The target is a single-stranded DNA-binding protein from Gemmatimonadota, and the binder is a 122-residue nanobody (VHH).

Target sequence: MSRSVNKIILVGHAGRDPEVRETQSGSKVASLSLATNHRVGTGDDAEERTEWHRLTLWNRLALFAEEYVRKGDRVYVEGRLEYDAYERDGVTIPTAEVHVRELVLLSPPKAQESEVAA

Starting binder sequence: QVQLQESGGGLVQPGGSLRLSCAASGFTFSDYAMSWVRQAPGEGREWVSSILGSLGFTYYADSVKGRFTIARDNVKNTLYLLMDSLKSDDTAVYYCAKMAVVTEDSASPPYWGQGTQVTVSS

In silico complex, binder last:
Amino acid sequence: MSRSVNKIILVGHAGRDPEVRETQSGSKVASLSLATNHRVGTGDDAEERTEWHRLTLWNRLALFAEEYVRKGDRVYVEGRLEYDAYERDGVTIPTAEVHVRELVLLSPPKAQESEVAA
Amino acid sequence: QVQLQESGGGLVQPGGSLRLSCAASGFTFSDYAMSWVRQAPGEGREWVSSILGSLGFTYYADSVKGRFTIARDNVKNTLYLLMDSLKSDDTAVYYCAKMAVVTEDSASPPYWGQGTQVTVSS
Repeated sequence: MSRSVNKIILVGHAGRDPEVRETQSGSKVASLSLATNHRVGTGDDAEERTEWHRLTLWNRLALFAEEYVRKGDRVYVEGRLEYDAYERDGVTIPTAEVHVRELVLLSPPKAQESEVAA
Repeated sequence: QVQLQESGGGLVQPGGSLRLSCAASGFTFSDYAMSWVRQAPGEGREWVSSILGSLGFTYYADSVKGRFTIARDNVKNTLYLLMDSLKSDDTAVYYCAKMAVVTEDSASPPYWGQGTQVTVSS
């Protein structure tokens, strides 16, 4: 049988704390948005662009993200790209998300937004 | 039992250079991403730089990009931070960190060393 390759690799920053929930079957699932930056154009006129990626993490990965990943953390992920779509005003809007299979936290957890002595 | 031991800190004048080292043991060093994190007096921890295990890609905070270089020696199990053009804002305790990795099949928690002091003053 022929084989296909579907692999995406990203390094970027979490845009917010992960949202974690439990499905009816008891599986944990987390949503995370990841920002990557790149330069567009050439020479002195190059501009920085930001792409936002929707990440979906299941079970062990979801629990790890819940415990350790916070807004602003730098993470490396590997996974597969999944396409979906939704309808708005009669128009089909394509979407993409990454089904994460590996996550490496590249920076330590940040303190909560406010850190004051008691 | 993961062990991380930083060294190479000290007192340096602005514009000077230092090389930090971190000796690692108790895990397969080449398999893990490693980071430097710093903490200035009265401040939270700040990520400085990371290097991936498998691909060796390096990443830097904007505040140190172009001045600091992260490197690793997988034969000696040692992580380095080469710091050039040091400024007073770089004064901090610098920590070596083994980063957490999680896959569908396994997870490895993060570990930090005890830190080494870098002081940049006139």

The site on the target comprises a strand running from R101 to L105, further strand residues (I9, V11, R74, Y76), a helical face (R60, L61, F64, Y68) and the loop from L106 onward. Numbering is sequential along each chain and follows no antibody scheme. All structures and binding outcomes here are computed, not measured. Each candidate is built on, and compared with, the best design so far, called the reference.

## Candidate 1: A33L

A33L counts as a gain in predicted binding. In the binder's CDR1, A33 only grazes target V104, whereas leucine packs against target Y76 and L106. The longer side chain plausibly covers hydrophobic surface that alanine cannot reach. Binder W47 also gains contact with target L106, although some CDR3 contacts are lost. This candidate becomes the reference.

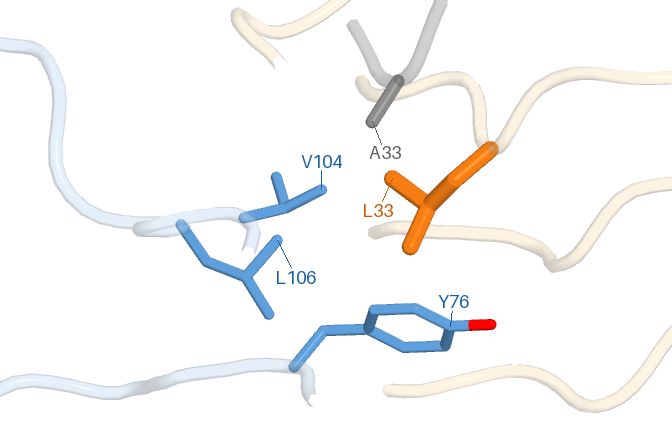
A33L with target Y76, V104 and L106; in close-ups the old side chain is gray, the new one orange and target residues blue. Each close-up shows one of several predicted models, with close polar atoms joined by dashes; only those that persist from model to model count as bonds in the text.

## Candidate 2: V101N and E104N

If the binder is given V101N and E104N, both in CDR3, it is expected to bind worse. Binder N101 hydrogen-bonds to target E102 but loses valine's packing against target V104. Binder E104 has a salt bridge with target R101, a hydrogen bond to H99 and a backbone bond with R60; asparagine merely brushes this region. Either loss could be responsible, and neither mutation is kept.

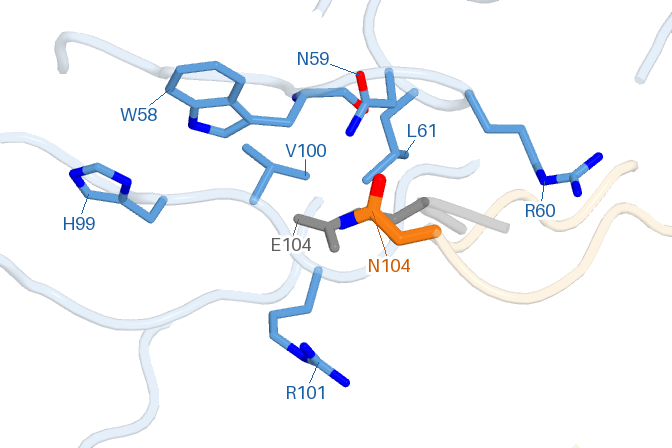
E104N with target W58 to L61 and H99 to R101.

## Candidate 3: V102P

The V102P variant, set against the reference, is predicted to be a far weaker binder. Binder V102, in CDR3, rests against target R60, L61 and F64 and pairs its backbone with that of target L103. No reliable bound arrangement emerges for the variant. Proline lacks an amide hydrogen and restricts the backbone, so it probably disrupts this pairing. Valine stays.

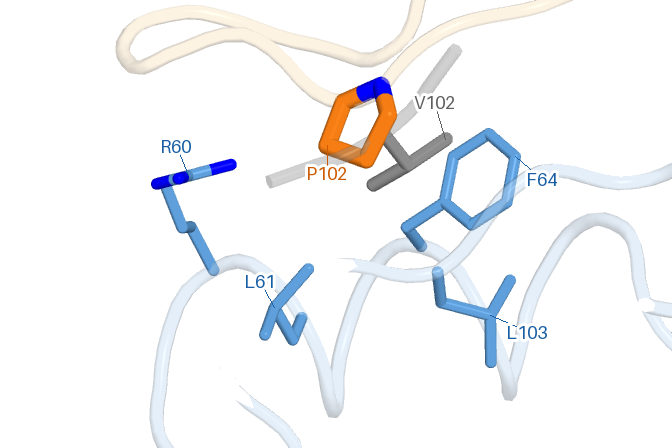
V102P with target R60, L61, F64 and L103.

## Candidate 4: E104Y

The mutation is E104Y, and the modelled effect is a looser hold on the target. Tyrosine forms a backbone hydrogen bond with target R101, but glutamate's salt bridge to that residue disappears, along with its bonds to target H99 and R60. A neutral ring appears to be a poor substitute for a carboxylate in this basic patch. The reference is unchanged.

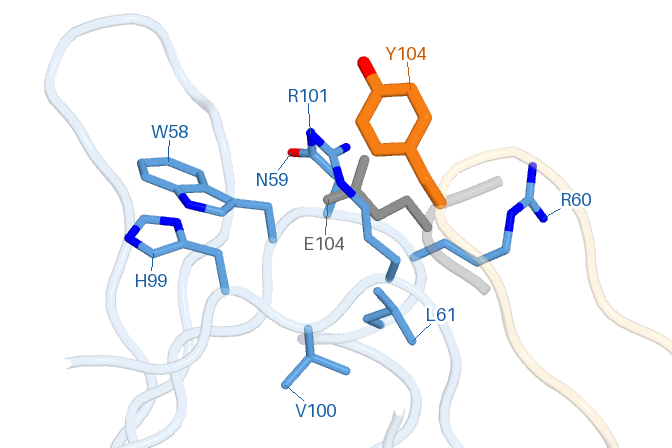
E104Y with target W58 to L61 and H99 to R101.

## Candidate 5: M99V and Y111W

Once M99V and Y111W are made in CDR3, the predicted interaction is severely undermined. In the reference, binder M99 lies against target V104 and L106, while binder Y111 makes no persistent contact. The variant cannot be placed on the target with confidence. Valine may be too short or tryptophan may disturb the loop, but the effects are not separable. Both mutations are dropped.

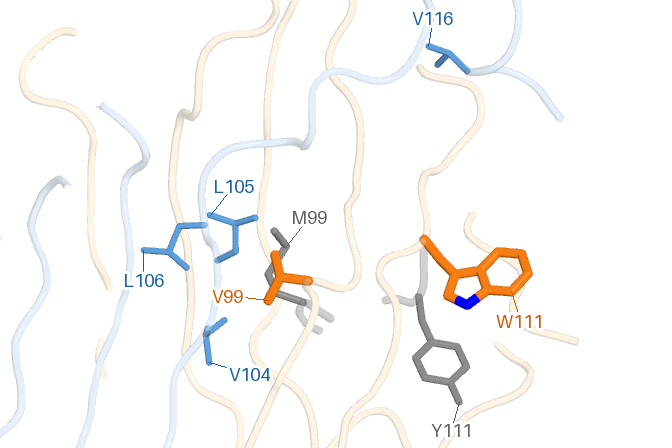
M99V and Y111W with target V104, L105, L106 and V116.

## Candidate 6: V101M

For V101M, the computation gives improved binding. Methionine at this CDR3 position touches the same target residues as valine, E102 and V104. Nearby, binder A100 gains a backbone hydrogen bond with target L105, and binder E104 trades its bond to target H99 for backbone bonds with target R60 and R101. The flexible, unbranched side chain may let the loop settle along the target strand. This candidate becomes the reference.

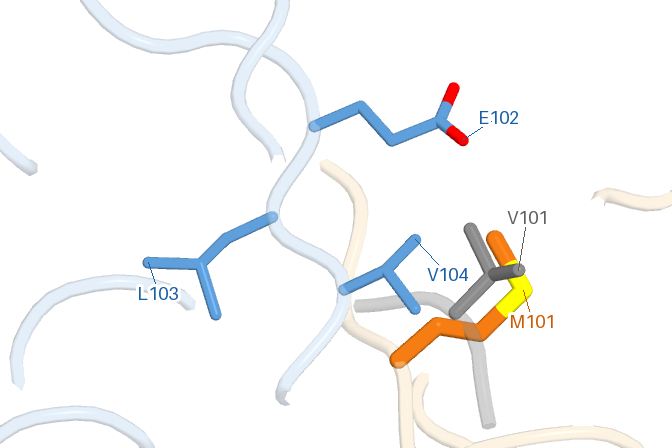
V101M with target E102, L103 and V104.

## Candidate 7: A100R and E104D

A100R with E104D counts as a large loss in predicted binding. Binder R100 still touches target F64 and hydrogen-bonds to target A111 and Q112, but the backbone pairing with target L105 is gone. Binder D104 forms a salt bridge with target R101, yet lacks glutamate's packing and backbone bonds. The new polar contacts apparently cannot replace these, though neither mutation can be singled out. The reference stands.

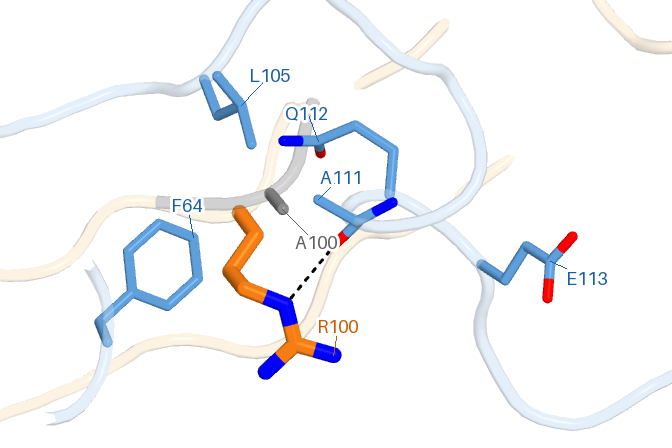
A100R with target F64, L105, A111, Q112 and E113.

## Candidate 8: V102I

Given V102I, the binder is expected to bind far worse. Isoleucine keeps the contacts with target R60, L61 and F64 and the backbone bond with target L103, but no longer packs against L103. Binder A100 loses its bond with target L105, while binder E104 regains one to target H99. The extra methylene may displace the loop from a snug site, although these shifts seem modest for so large an effect. Valine is retained.

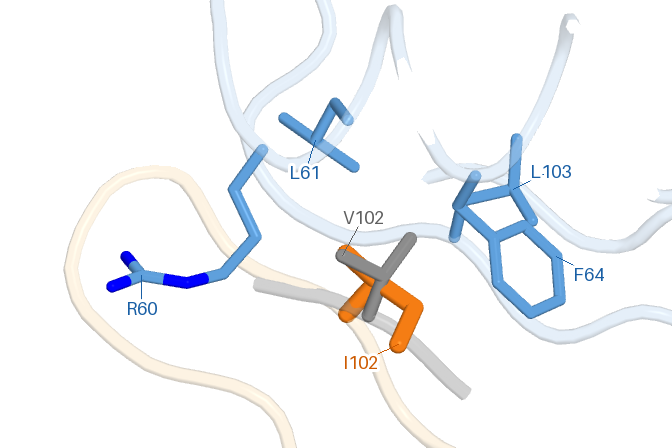
V102I with target R60, L61, F64 and L103.

## Candidate 9: S106W

Set against the reference, the S106W variant is modelled as a much weaker binder. Serine and tryptophan at this CDR3 position both only skim target R60, so the contacts do not explain the result. The mutation is discarded.

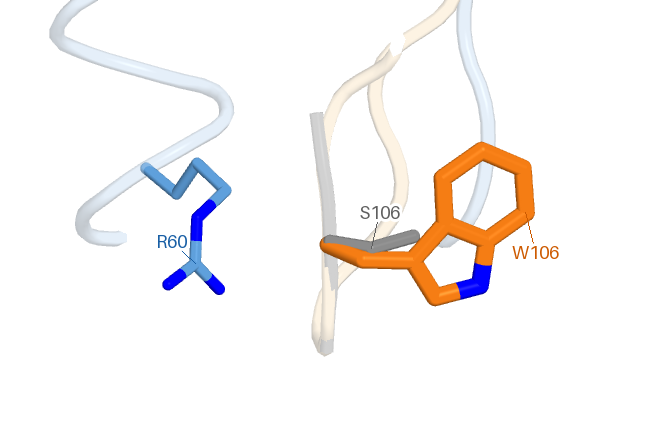
S106W with target R60.

## Candidate 10: M101W and S106Y

The mutations are M101W and S106Y, and the predicted hold is much looser. Binder W101 contacts target E102 and V104 as methionine does, and binder Y106, like serine, hardly meets target R60. Binder L33 gains contact with target L106, but binder E104 loses its backbone bond to target R60. Bulk at binder position 106 may contribute, as candidate 9 suggests, leaving the effect of M101W unresolved. Neither is kept.

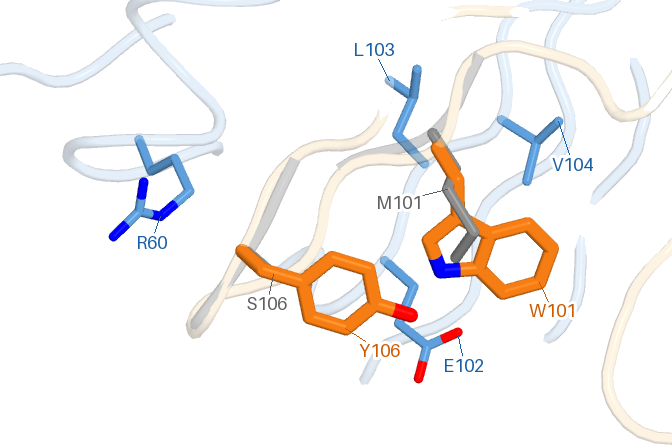
M101W and S106Y with target R60, E102, L103 and V104.

## Candidate 11: D105Y

Once D105Y is made in CDR3, the computed interaction is greatly weakened. Neither aspartate nor tyrosine does more than brush target R60. However, backbone hydrogen bonds are lost between binder A100 and target L105 and between binder E104 and target R60. The small acidic residue may support the loop's shape or complement the nearby arginine's charge. Aspartate stays.

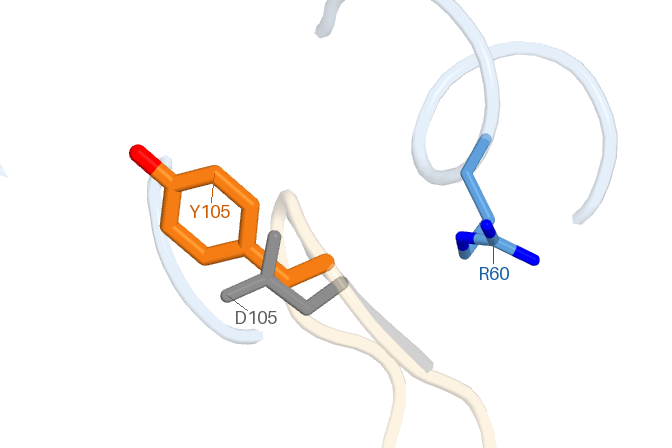
D105Y with target R60.

## Candidate 12: P110I

For P110I, the prediction is strongly impaired binding. In the current reference, binder P110, late in CDR3, lightly touches target Q112 and E115; isoleucine makes no lasting contact. Binder A100 and E104 again lose their backbone bonds to target L105 and R60, respectively. This suggests that proline's rigid ring helps hold the loop in position. The reference is unchanged.

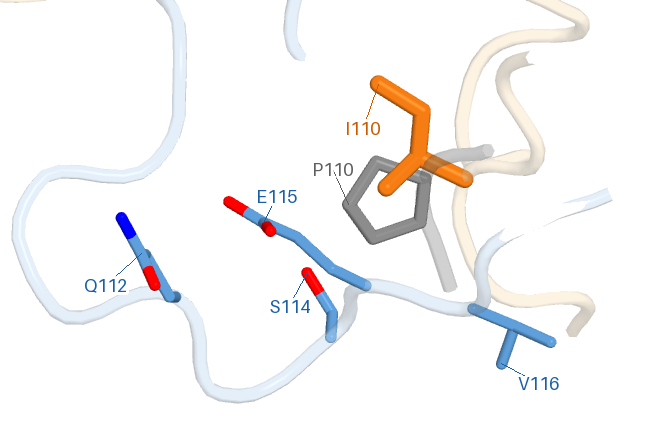
P110I with target Q112, S114, E115 and V116.

## Candidate 13: E104W

E104W amounts to a major setback in predicted binding. Binder E104 lies against target L61 and R101 and makes backbone bonds with target R60 and R101. With tryptophan, no dependable complex is obtained. Together with E104Y, this suggests that a bulky, uncharged ring does not suit the position. Glutamate is retained.

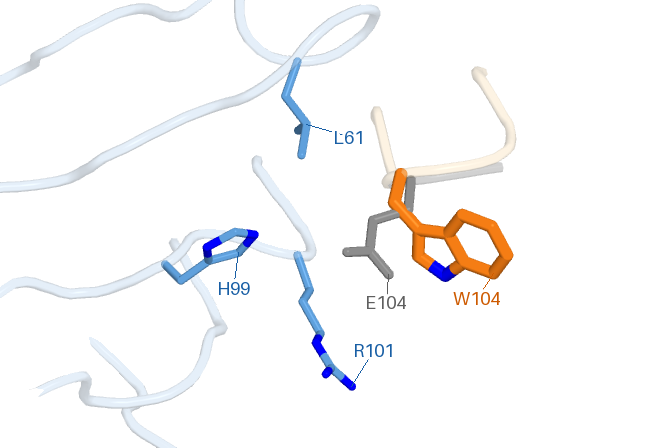
E104W with target L61, H99 and R101.

## Candidate 14: L33F and T103E

If the binder receives L33F in CDR1 and T103E in CDR3, it is expected to bind much worse. Binder F33 keeps leucine's contact with target Y76 and adds target V104. Binder E103 sits against target E102, as threonine does, but brings like charges together. Binder W47 loses contact with target L106, and backbone bonds to target L105 and R60 disappear. Repulsion is a plausible cause, although crowding by phenylalanine is not excluded. Both mutations are dropped.

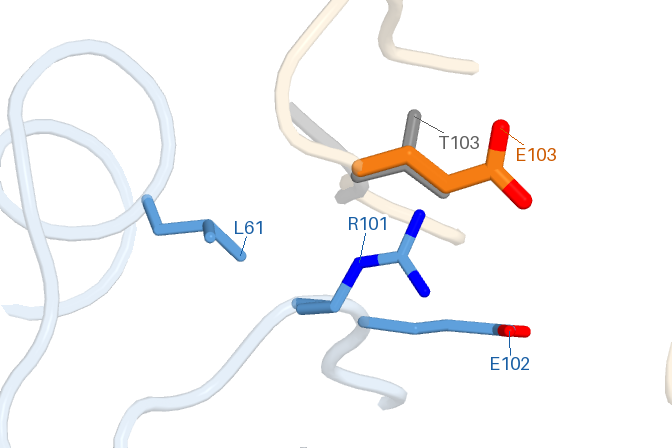
T103E with target L61, R101 and E102.

## Candidate 15: L55G and A107S

The variant with L55G and A107S is a stronger predicted binder than the reference. In CDR2, glycine gives up leucine's marginal contact with target I9. In CDR3, serine grazes target F64 as well as R60, which alanine already skims. The clearer gains lie elsewhere: binder L33, M99 and A100 pick up packing against target L106, L105 and Y68, respectively. The binder may seat more closely, though neither mutation can be credited alone. This candidate becomes the reference.

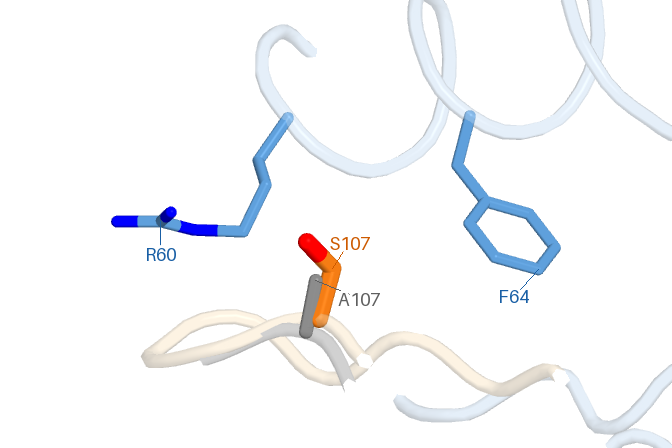
A107S with target R60 and F64.

## Candidate 16: T103S

The mutation is T103S, and the modelled hold is about the same. Serine, like threonine, lies against target E102, although binder D105 loses a backbone hydrogen bond to target R60. Threonine's methyl group thus appears dispensable, with either small, neutral side chain suiting the acidic neighbour. The reference keeps threonine.

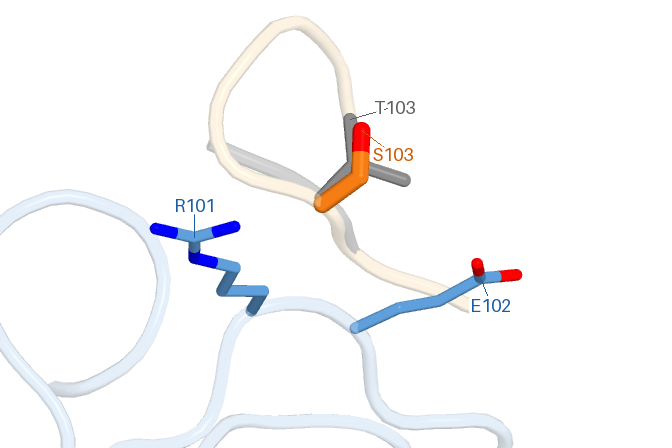
T103S with target R101 and E102.

## Candidate 17: L52F and V102M

Once L52F and V102M are made, the predicted interaction is sharply undermined. In the reference, binder L52 in CDR2 rests on target Y76, and binder V102 fits among target R60, L61, F64 and L103. The variant's placement is too uncertain to assign contacts. Methionine may overfill the site, in line with V102I, but phenylalanine could also contribute. Neither is carried forward.

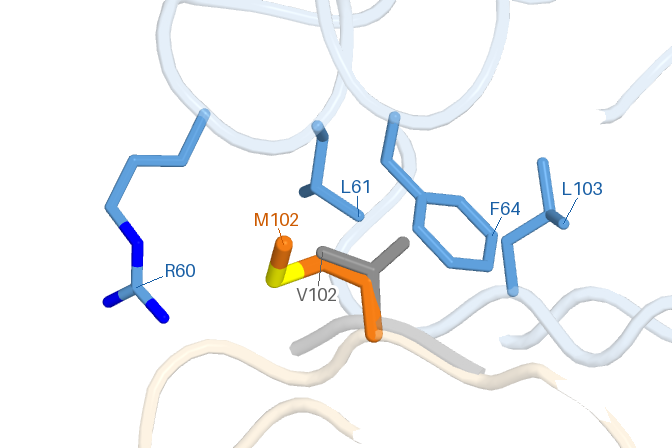
V102M with target R60, L61, F64 and L103.

## Candidate 18: L52I

For L52I, the computation gives essentially unaltered binding. Isoleucine preserves the packing against target Y76, while binder P110 loses contact with target Y68. Either of these equally sized aliphatic side chains seems adequate against the Y76 ring. The reference keeps leucine.

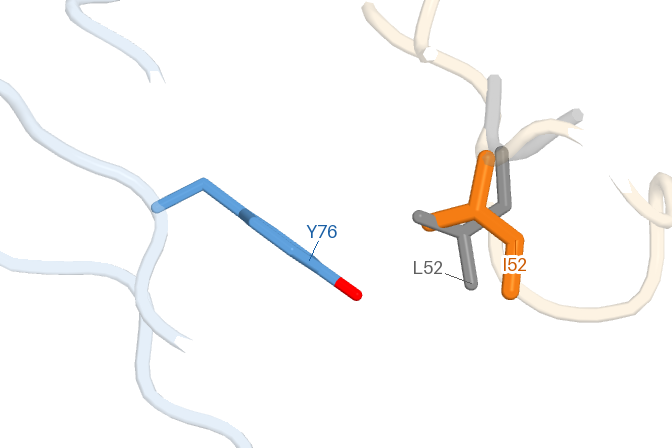
L52I with target Y76.

## Final design and target preferences

The best design overall is candidate 15, which carries A33L, L55G, V101M and A107S and is predicted to bind far better than the start. Its interface is modelled with confidence.

Final binder sequence: QVQLQESGGGLVQPGGSLRLSCAASGFTFSDYLMSWVRQAPGEGREWVSSILGSGGFTYYADSVKGRFTIARDNVKNTLYLLMDSLKSDDTAVYYCAKMAMVTEDSSSPPYWGQGTQVTVSS

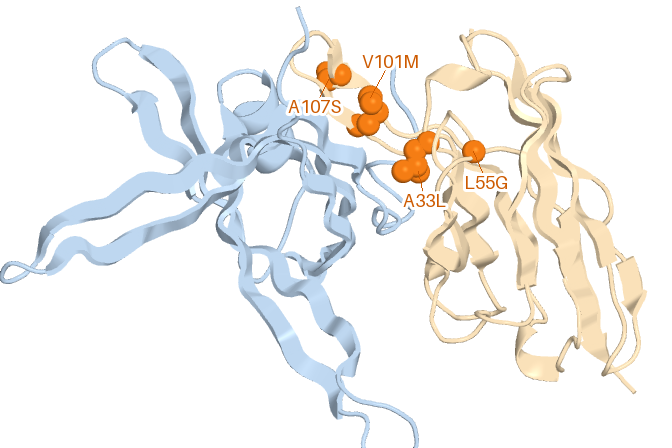
The whole final complex, with the target pale blue, the binder pale orange and side chains that differ from the start as orange spheres.

The predictions favor a CDR3 that runs along the target strand, with binder A100, V102 and E104 pairing backbone to backbone with target L105, L103 and R101. Valine is preferred at binder position 102, facing the helix, where even isoleucine is costly. Glutamate is preferred at 104, beside the target's arginines. Methionine outperforms valine at binder position 101, and threonine or serine suits 103. Binder M99 and A100 are best retained, although their replacements appear only alongside other mutations.

The predictions also favor hydrophobic cover for target Y76, V104 and L106, with leucine at binder position 33 spanning that patch and leucine or isoleucine at 52 meeting the tyrosine. Binder Y59 extends this surface to target V11. The framework completes the modelled interface, with binder W47 against target R74 and L106, and binder V37, R45 and W112 around target P108 and P109.

They disfavor proline at binder position 102, aromatic residues at 104 to 106, isoleucine in place of P110 and, less certainly, a negative charge facing target E102. Several of these positions make little direct contact, so preserving the shape of CDR3 appears to matter alongside the chemistry of its contacting side chains.